Fitting a minibinder to a single-stranded DNA-binding protein

How can a small helical protein grip a surface where exposed hydrophobic groups lie among charged and polar ones? Covering the former is favorable, but burying the latter without partners is costly. Our target is a single-stranded DNA-binding protein from the Terrabacteria group. Every structure and outcome here is computed rather than measured.

Target sequence: MNKAILVGRLTRDPELRTTASGVSVCSFTIAVNRRFRNAEGNYDADFISCVAWRQQAEFMAKYFAKGRMVGVVGSIQTRNYDNKDGQKVYVTEVAVDEVHFVDSKSSSNDSFQTPVSNDAPAPAMPSFDSNDGFMPMPAADDDLPF

Starting binder, 75 residues: GPADFLSPELVYRLYRFEEYARPHGLDPTPVVQRIVAILEAGDPDAAADALRDFFRENGLNVDDADNLLRAIRAQ

Modelled complex:
Amino acid sequence: MNKAILVGRLTRDPELRTTASGVSVCSFTIAVNRRFRNAEGNYDADFISCVAWRQQAEFMAKYFAKGRMVGVVGSIQTRNYDNKDGQKVYVTEVAVDEVHFVDSKSSSNDSFQTPVSNDAPAPAMPSFDSNDGFMPMPAADDDLPF
Amino acid sequence: GPADFLSPELVYRLYRFEEYARPHGLDPTPVVQRIVAILEAGDPDAAADALRDFFRENGLNVDDADNLLRAIRAQ
Repeated sequence: MNKAILVGRLTRDPELRTTASGVSVCSFTIAVNRRFRNAEGNYDADFISCVAWRQQAEFMAKYFAKGRMVGVVGSIQTRNYDNKDGQKVYVTEVAVDEVHFVDSKSSSNDSFQTPVSNDAPAPAMPSFDSNDGFMPMPAADDDLPF
Repeated sequence: GPADFLSPELVYRLYRFEEYARPHGLDPTPVVQRIVAILEAGDPDAAADALRDFFRENGLNVDDADNLLRAIRAQ
């Protein structure tokens, strides 16, 4: 099982690009605050790289901007590539399945969460939740570049 | 769009292939477009052969393409 569910703020405006295969892609980073203050009294943030494809990529580029709250559901993927200097670069990203608007309502503390006020109908899109073809990603640690 | 039939895994692997090709001074766009066209015609073996031919023609190690070849054949 590989599922990530994240809420955070965009660190930059999302940019839409098209791959060689003709597919829309949008890479973006969200800042997710940690639950506890550090020794200096501040909340540290985790910066999580995400990649969205096709309709989710277009949706991100059209409706979101730097500083906006976003909800992301997806899976954690790892990869590597050789940069121009011949060094391996290792990347961990969330491959996005779903994108949601999120209101930043609440400093409700961690002792209580309202499960979602998504009256946003979650009626299916013509569904495909990756539930159907539950295929474990091959272990990306076989050092293949792609 | 015209690539909507591609599975999520294949879309991802083709994108990673683009990242691989660029530092090697290669333009992956023509072979990726050919692979997509052959897959749209329903011939995954021929699409895999097109990728192997690309690697052979450019002196690349075809073993580096094992994940992408598998994704093509699963299409």

Each round mutates the working design, the best binder so far. Residues belong to the binder unless identified as the target's.

Round 1 puts aspartate in place of Glu18, which lies in helix 1 against target Thr19 and Ala20 and hydrogen-bonds to the latter's backbone. Should we consider this a downgrade?

Prediction: Yes, a downgrade. Asp18 only grazes target Ala20, probably because it is too short to reach the backbone.

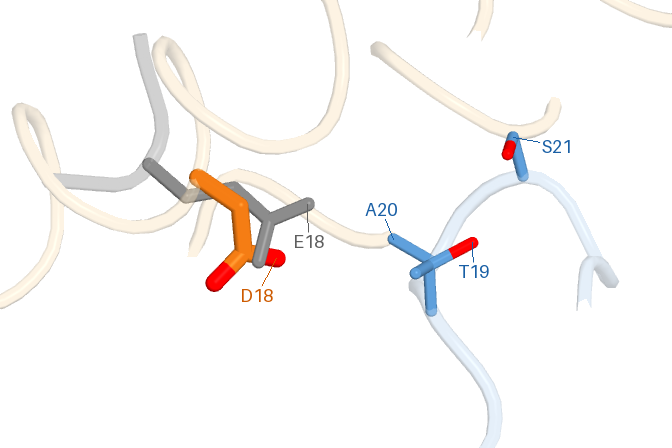
Aspartate (orange) in place of Glu18 (gray), with target Thr19, Ala20 and Ser21 (blue). Dashes in these pictures mark polar contacts in a single prediction; the discussion ignores those that don't recur across predictions.

Round 2 puts glutamate in place of Arg13, aspartate in place of Glu18, valine in place of Thr29 and tyrosine in place of Phe55. Glu18 and Thr29 contact target Ala20; Phe55 and, faintly, Arg13 meet target Phe146. How does the interaction change?

Prediction: It is greatly diminished. No reliable pose emerges, so we cannot apportion blame.

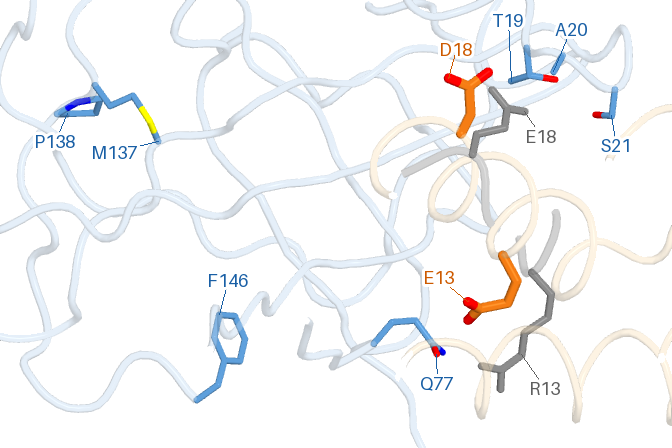
Aspartate in place of Glu18 and glutamate in place of Arg13, with target Thr19, Ala20 and Phe146.

Round 3 puts tyrosine in place of Phe5, phenylalanine in place of Leu14, leucine in place of Tyr15 and glutamine in place of Glu18. The first two make little or no contact, Tyr15 covers target Thr19, Val25 and Trp53, and Glu18 holds target Ala20. Is tighter binding expected?

Prediction: No, weaker. The binder shifts, Leu15 misses target Trp53, and Glu19 loses its salt bridge to target Arg79, although Gln18 still bonds to the backbone. Either loss may contribute.

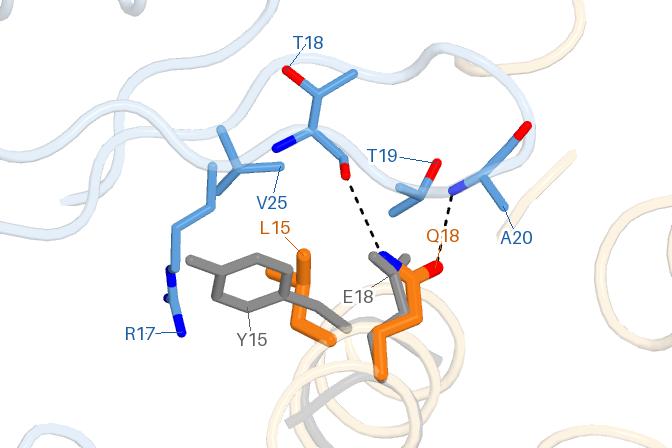
Leucine in place of Tyr15 and glutamine in place of Glu18, old binder overlaid on the new pose, with target Thr19, Ala20 and Val25.

Round 4 puts arginine in place of Leu69, a helix 4 residue without lasting target contact. Does modelled binding drop?

Prediction: No, it holds steady, presumably because Arg69 also stays off the interface. We keep leucine.

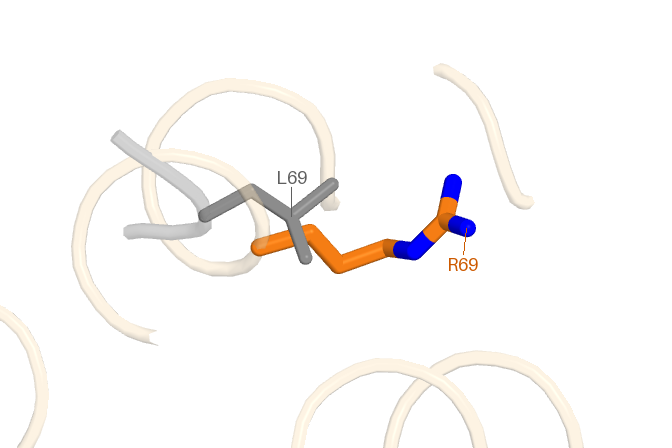
Arginine in place of Leu69, with no target residue near enough to draw.

Round 5 puts alanine in place of Val11, phenylalanine in place of Tyr20, methionine in place of Gln33 and histidine in place of Phe55. Val11 rests on target Val23 and Trp53, Tyr20 and Phe55 share target Phe146, and Gln33 brushes target Ala20. Does computed binding get worse or better?

Prediction: Much worse, most likely. No dependable pose appears; lost hydrophobic packing is one possible cause.

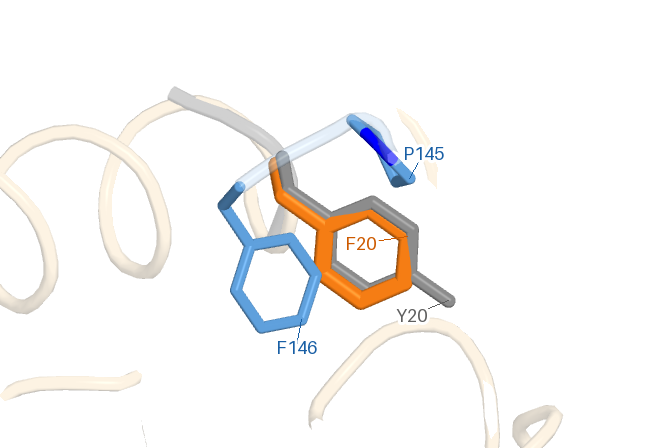
Phenylalanine in place of Tyr20, overlaid on the earlier pose, with target Pro145 and Phe146.

Round 6 puts alanine in place of Arg13, tryptophan in place of Tyr15, lysine in place of Arg16 and serine in place of Ala65. Tyr15 covers the patch around target Trp53, while the others meet target Phe146, Arg13 only lightly. Is this a downgrade?

Prediction: No, essentially a lateral move, which we leave behind. Trp15 meets target Val51 and Trp53, and Lys16 lies along target Arg79. New Tyr12 contacts on the target's strands may offset those lost at its tail.

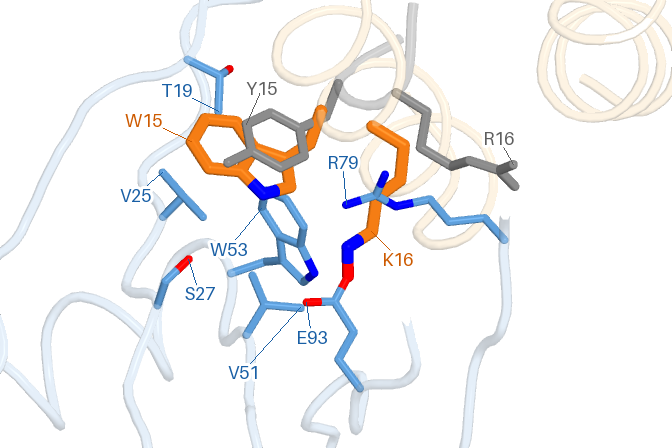
Tryptophan in place of Tyr15 and lysine in place of Arg16, with target Val51, Trp53 and Arg79.

Round 7 puts aspartate in place of Pro8, alanine in place of Leu10, isoleucine in place of Glu19 and arginine in place of Asn67. The first two lack stable contacts, Glu19 pairs with target Arg79, and Asn67 touches target Leu144. What happens to the interaction?

Prediction: It is enhanced, and all four mutations carry forward. In a shifted pose, Asp8 forms a salt bridge with target Arg54, Ile19 skims target Arg79, and Arg67 retains target Leu144. The new bridge plausibly helps, but its effect is not isolated.

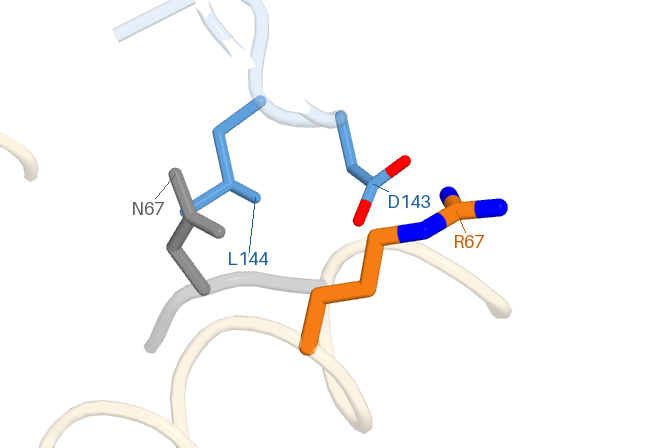
Arginine in place of Asn67, old binder overlaid on the new pose, with target Asp143 and Leu144.

Round 8 puts glutamate in place of Arg13, which grazes target Leu144 and Phe146. Is tighter binding expected?

Prediction: Yes, tighter, and we keep it. Glu13 pairs with target Arg79, and the binder shifts, settling Tyr12 against target Val51, Gln77 and Glu93. Complementary charge probably favors this seating. Round 2 includes the same mutation, so context matters.

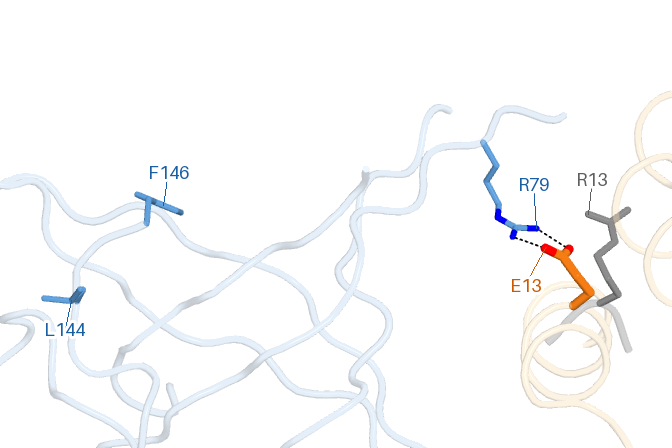
Glutamate in place of Arg13, with target Arg79, Leu144 and Phe146.

Round 9 puts tyrosine in place of Glu13, the partner of target Arg79. Does modelled binding drop?

Prediction: Yes, sharply. Tyr13 finds no lasting partner, and Tyr12 leaves target Val51 and Glu93. A neutral ring apparently cannot replace the charge.

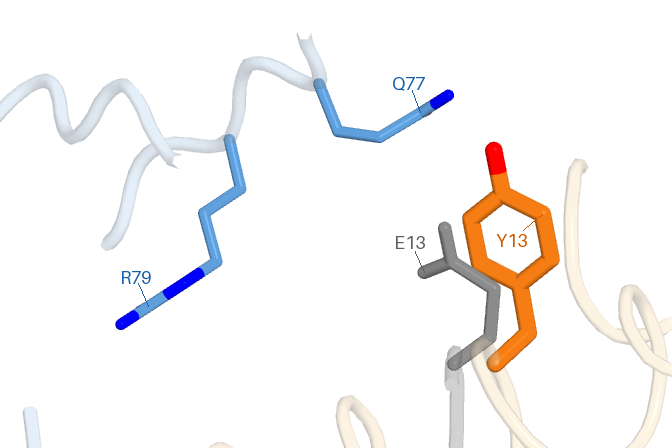
Tyrosine in place of Glu13, with target Gln77 and Arg79.

Round 10 puts proline in place of Arg67, which now hydrogen-bonds to the backbone of target Thr78 and lies against target Arg79 despite their like charges. Is computed binding worse or better?

Prediction: Far worse, most likely. Pro67 loses those contacts, and the salt bridges of Glu13 and Arg16 disappear. Lacking a backbone amide hydrogen, proline may also distort helix 4.

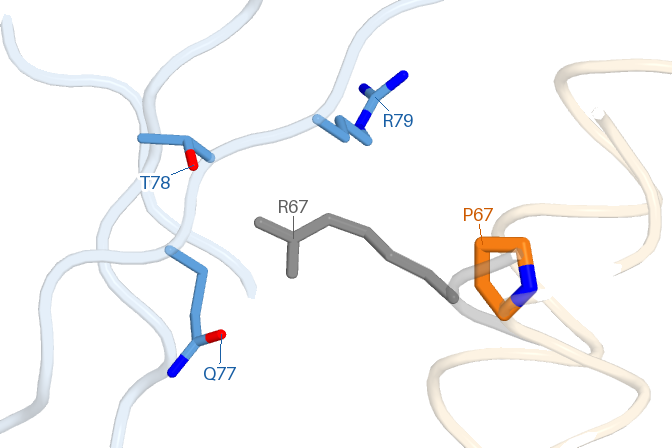
Proline in place of Arg67, with target Gln77, Thr78 and Arg79.

Round 11 puts glycine in place of Tyr15, which spans target Thr19, Val25, Val51 and Trp53. Should we call this a downgrade?

Prediction: Yes, a large one. Gly15 scarcely reaches the patch, and the binder's opening loop releases target Arg54. Removing the ring probably leaves a gap and loosens the helix.

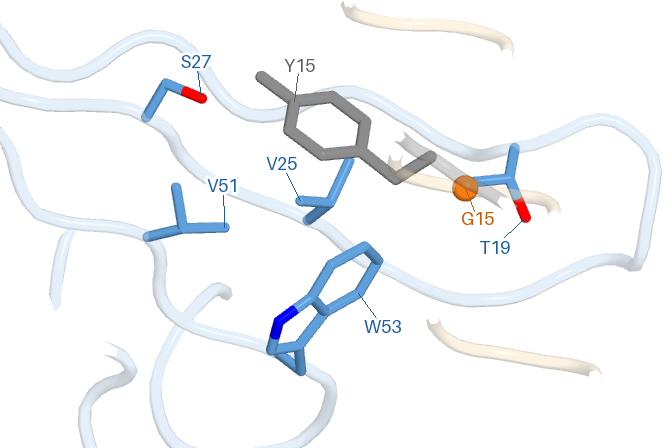
Glycine in place of Tyr15, with target Thr19, Val25, Val51 and Trp53.

Round 12 puts aspartate in place of Pro23, which brushes target Lys84 from late in helix 1. How does the interaction change?

Prediction: It is enhanced, and Asp23 joins the working design. It rests against target Tyr81 and hydrogen-bonds to it, as proline's side chain cannot. That seemingly outweighs contacts lost nearby.

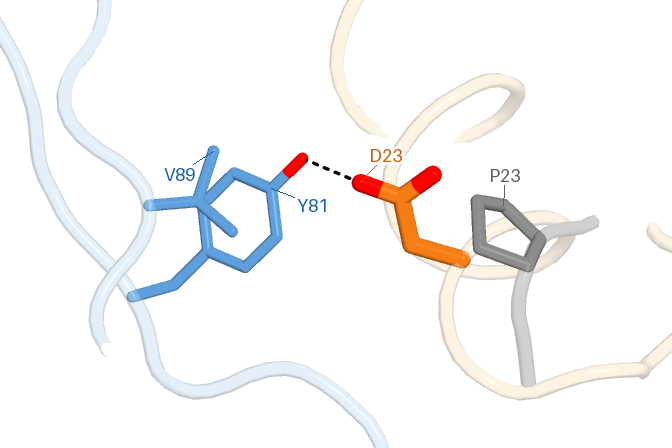
Aspartate in place of Pro23, with target Tyr81 and Val89.

Round 13 puts isoleucine in place of Asp4, tryptophan in place of Tyr15, leucine in place of Glu18 and asparagine in place of Asp64. The aspartates make glancing contacts, Tyr15 covers target Val25 and Val51, and Glu18 bonds to target Ala20. Is tighter binding expected?

Prediction: No, far weaker, with no trustworthy pose. Leucine cannot supply Glu18's hydrogen bond, though any of the mutations could contribute.

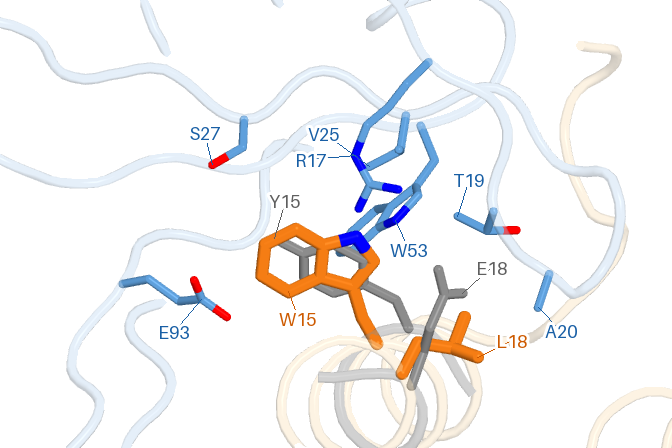
Tryptophan in place of Tyr15 and leucine in place of Glu18, overlaid on the earlier pose, with target Ala20, Val25 and Trp53.

Round 14 puts arginine in place of Glu13, reversing the charge facing target Arg79. Does modelled binding drop?

Prediction: Yes, steeply. Arg13 pairs instead with target Asp142, and Arg16 abandons target Val91 and Glu93 for the tail. Again, the acid appears to hold the binder on the strands.

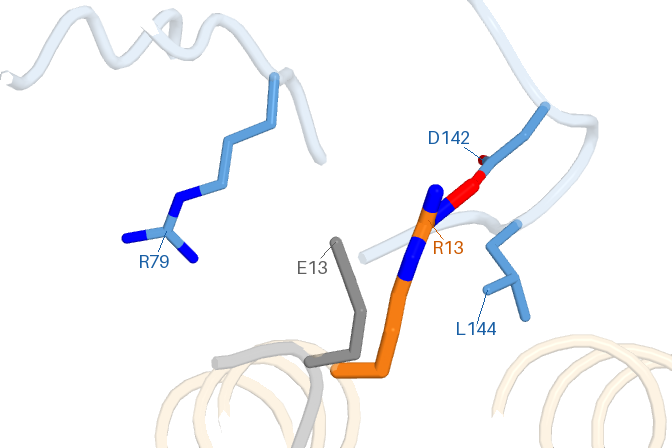
Arginine in place of Glu13, with target Arg79, Asp142 and Leu144.

Round 15 puts leucine in place of Asp8, valine in place of Glu13, glutamine in place of Glu18 and arginine in place of Gln33. The first two pair with target Arg54 and Arg79; Glu18 holds target Ala20, which Gln33 skims. Is computed binding worse or better?

Prediction: Much worse, most likely. Leu8 rests on target Arg54 and Met135, and Gln18 keeps the backbone bond, but both salt bridges vanish, a likely cause.

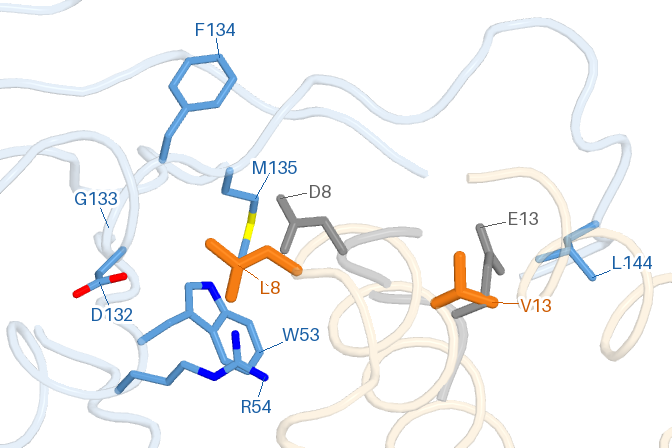
Leucine in place of Asp8 and valine in place of Glu13, old binder overlaid on the new pose, with target Arg54, Met135 and Leu144.

Round 16 puts glutamate in place of Leu6, a loop residue whose backbone hydrogen-bonds to target Arg54. Is this a downgrade?

Prediction: Yes, a severe one. Glu6 makes no persistent contact. Glutamate has the same backbone, so contacts alone do not explain this; leucine may position the loop.

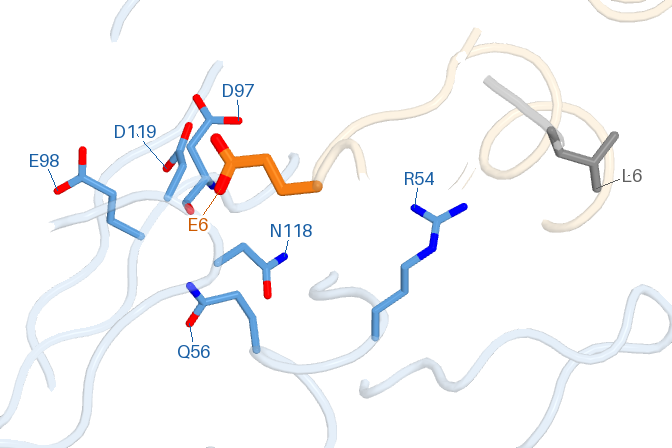
Glutamate in place of Leu6, old binder overlaid on the new pose, with target Arg54, Asp97 and Glu98.

The best design comes from round 12 and is predicted to be far better than the start. It carries Asp8, Ala10, Glu13, Ile19, Asp23 and Arg67.

Final sequence: GPADFLSDEAVYELYRFEIYARDHGLDPTPVVQRIVAILEAGDPDAAADALRDFFRENGLNVDDADRLLRAIRAQ

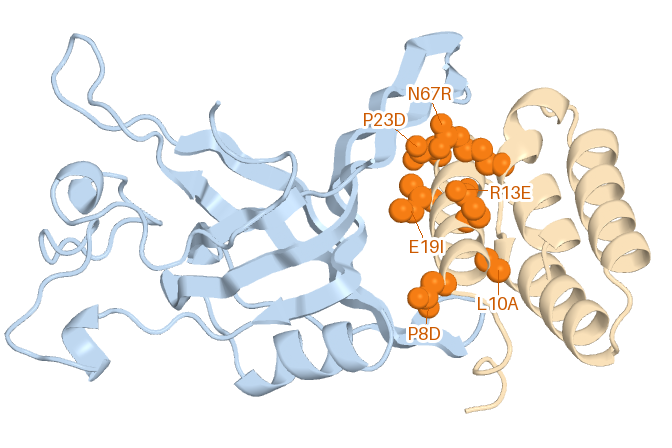
The final complex, with the target pale blue, the binder pale orange and changed side chains as orange spheres.

What does this target want? The predictions favor a helix laid across its strands with well-placed acids: Glu13 for target Arg79, Asp23 for target Tyr81, the long Glu18 for the backbone of target Ala20 and, less certainly, Asp8 for target Arg54. Val11, Tyr12 and an aromatic ring at position 15 cover the hydrophobic patch around target Val51 and Trp53. Arg16 pairs with target Glu93, while Leu6 and Arg67 support the edges.

The predictions disfavor a neutral or positive residue at binder position 13, a shorter acid at 18, glycine at 15, proline at 67 and glutamate at 6. Acids appear to help where they can reach a partner.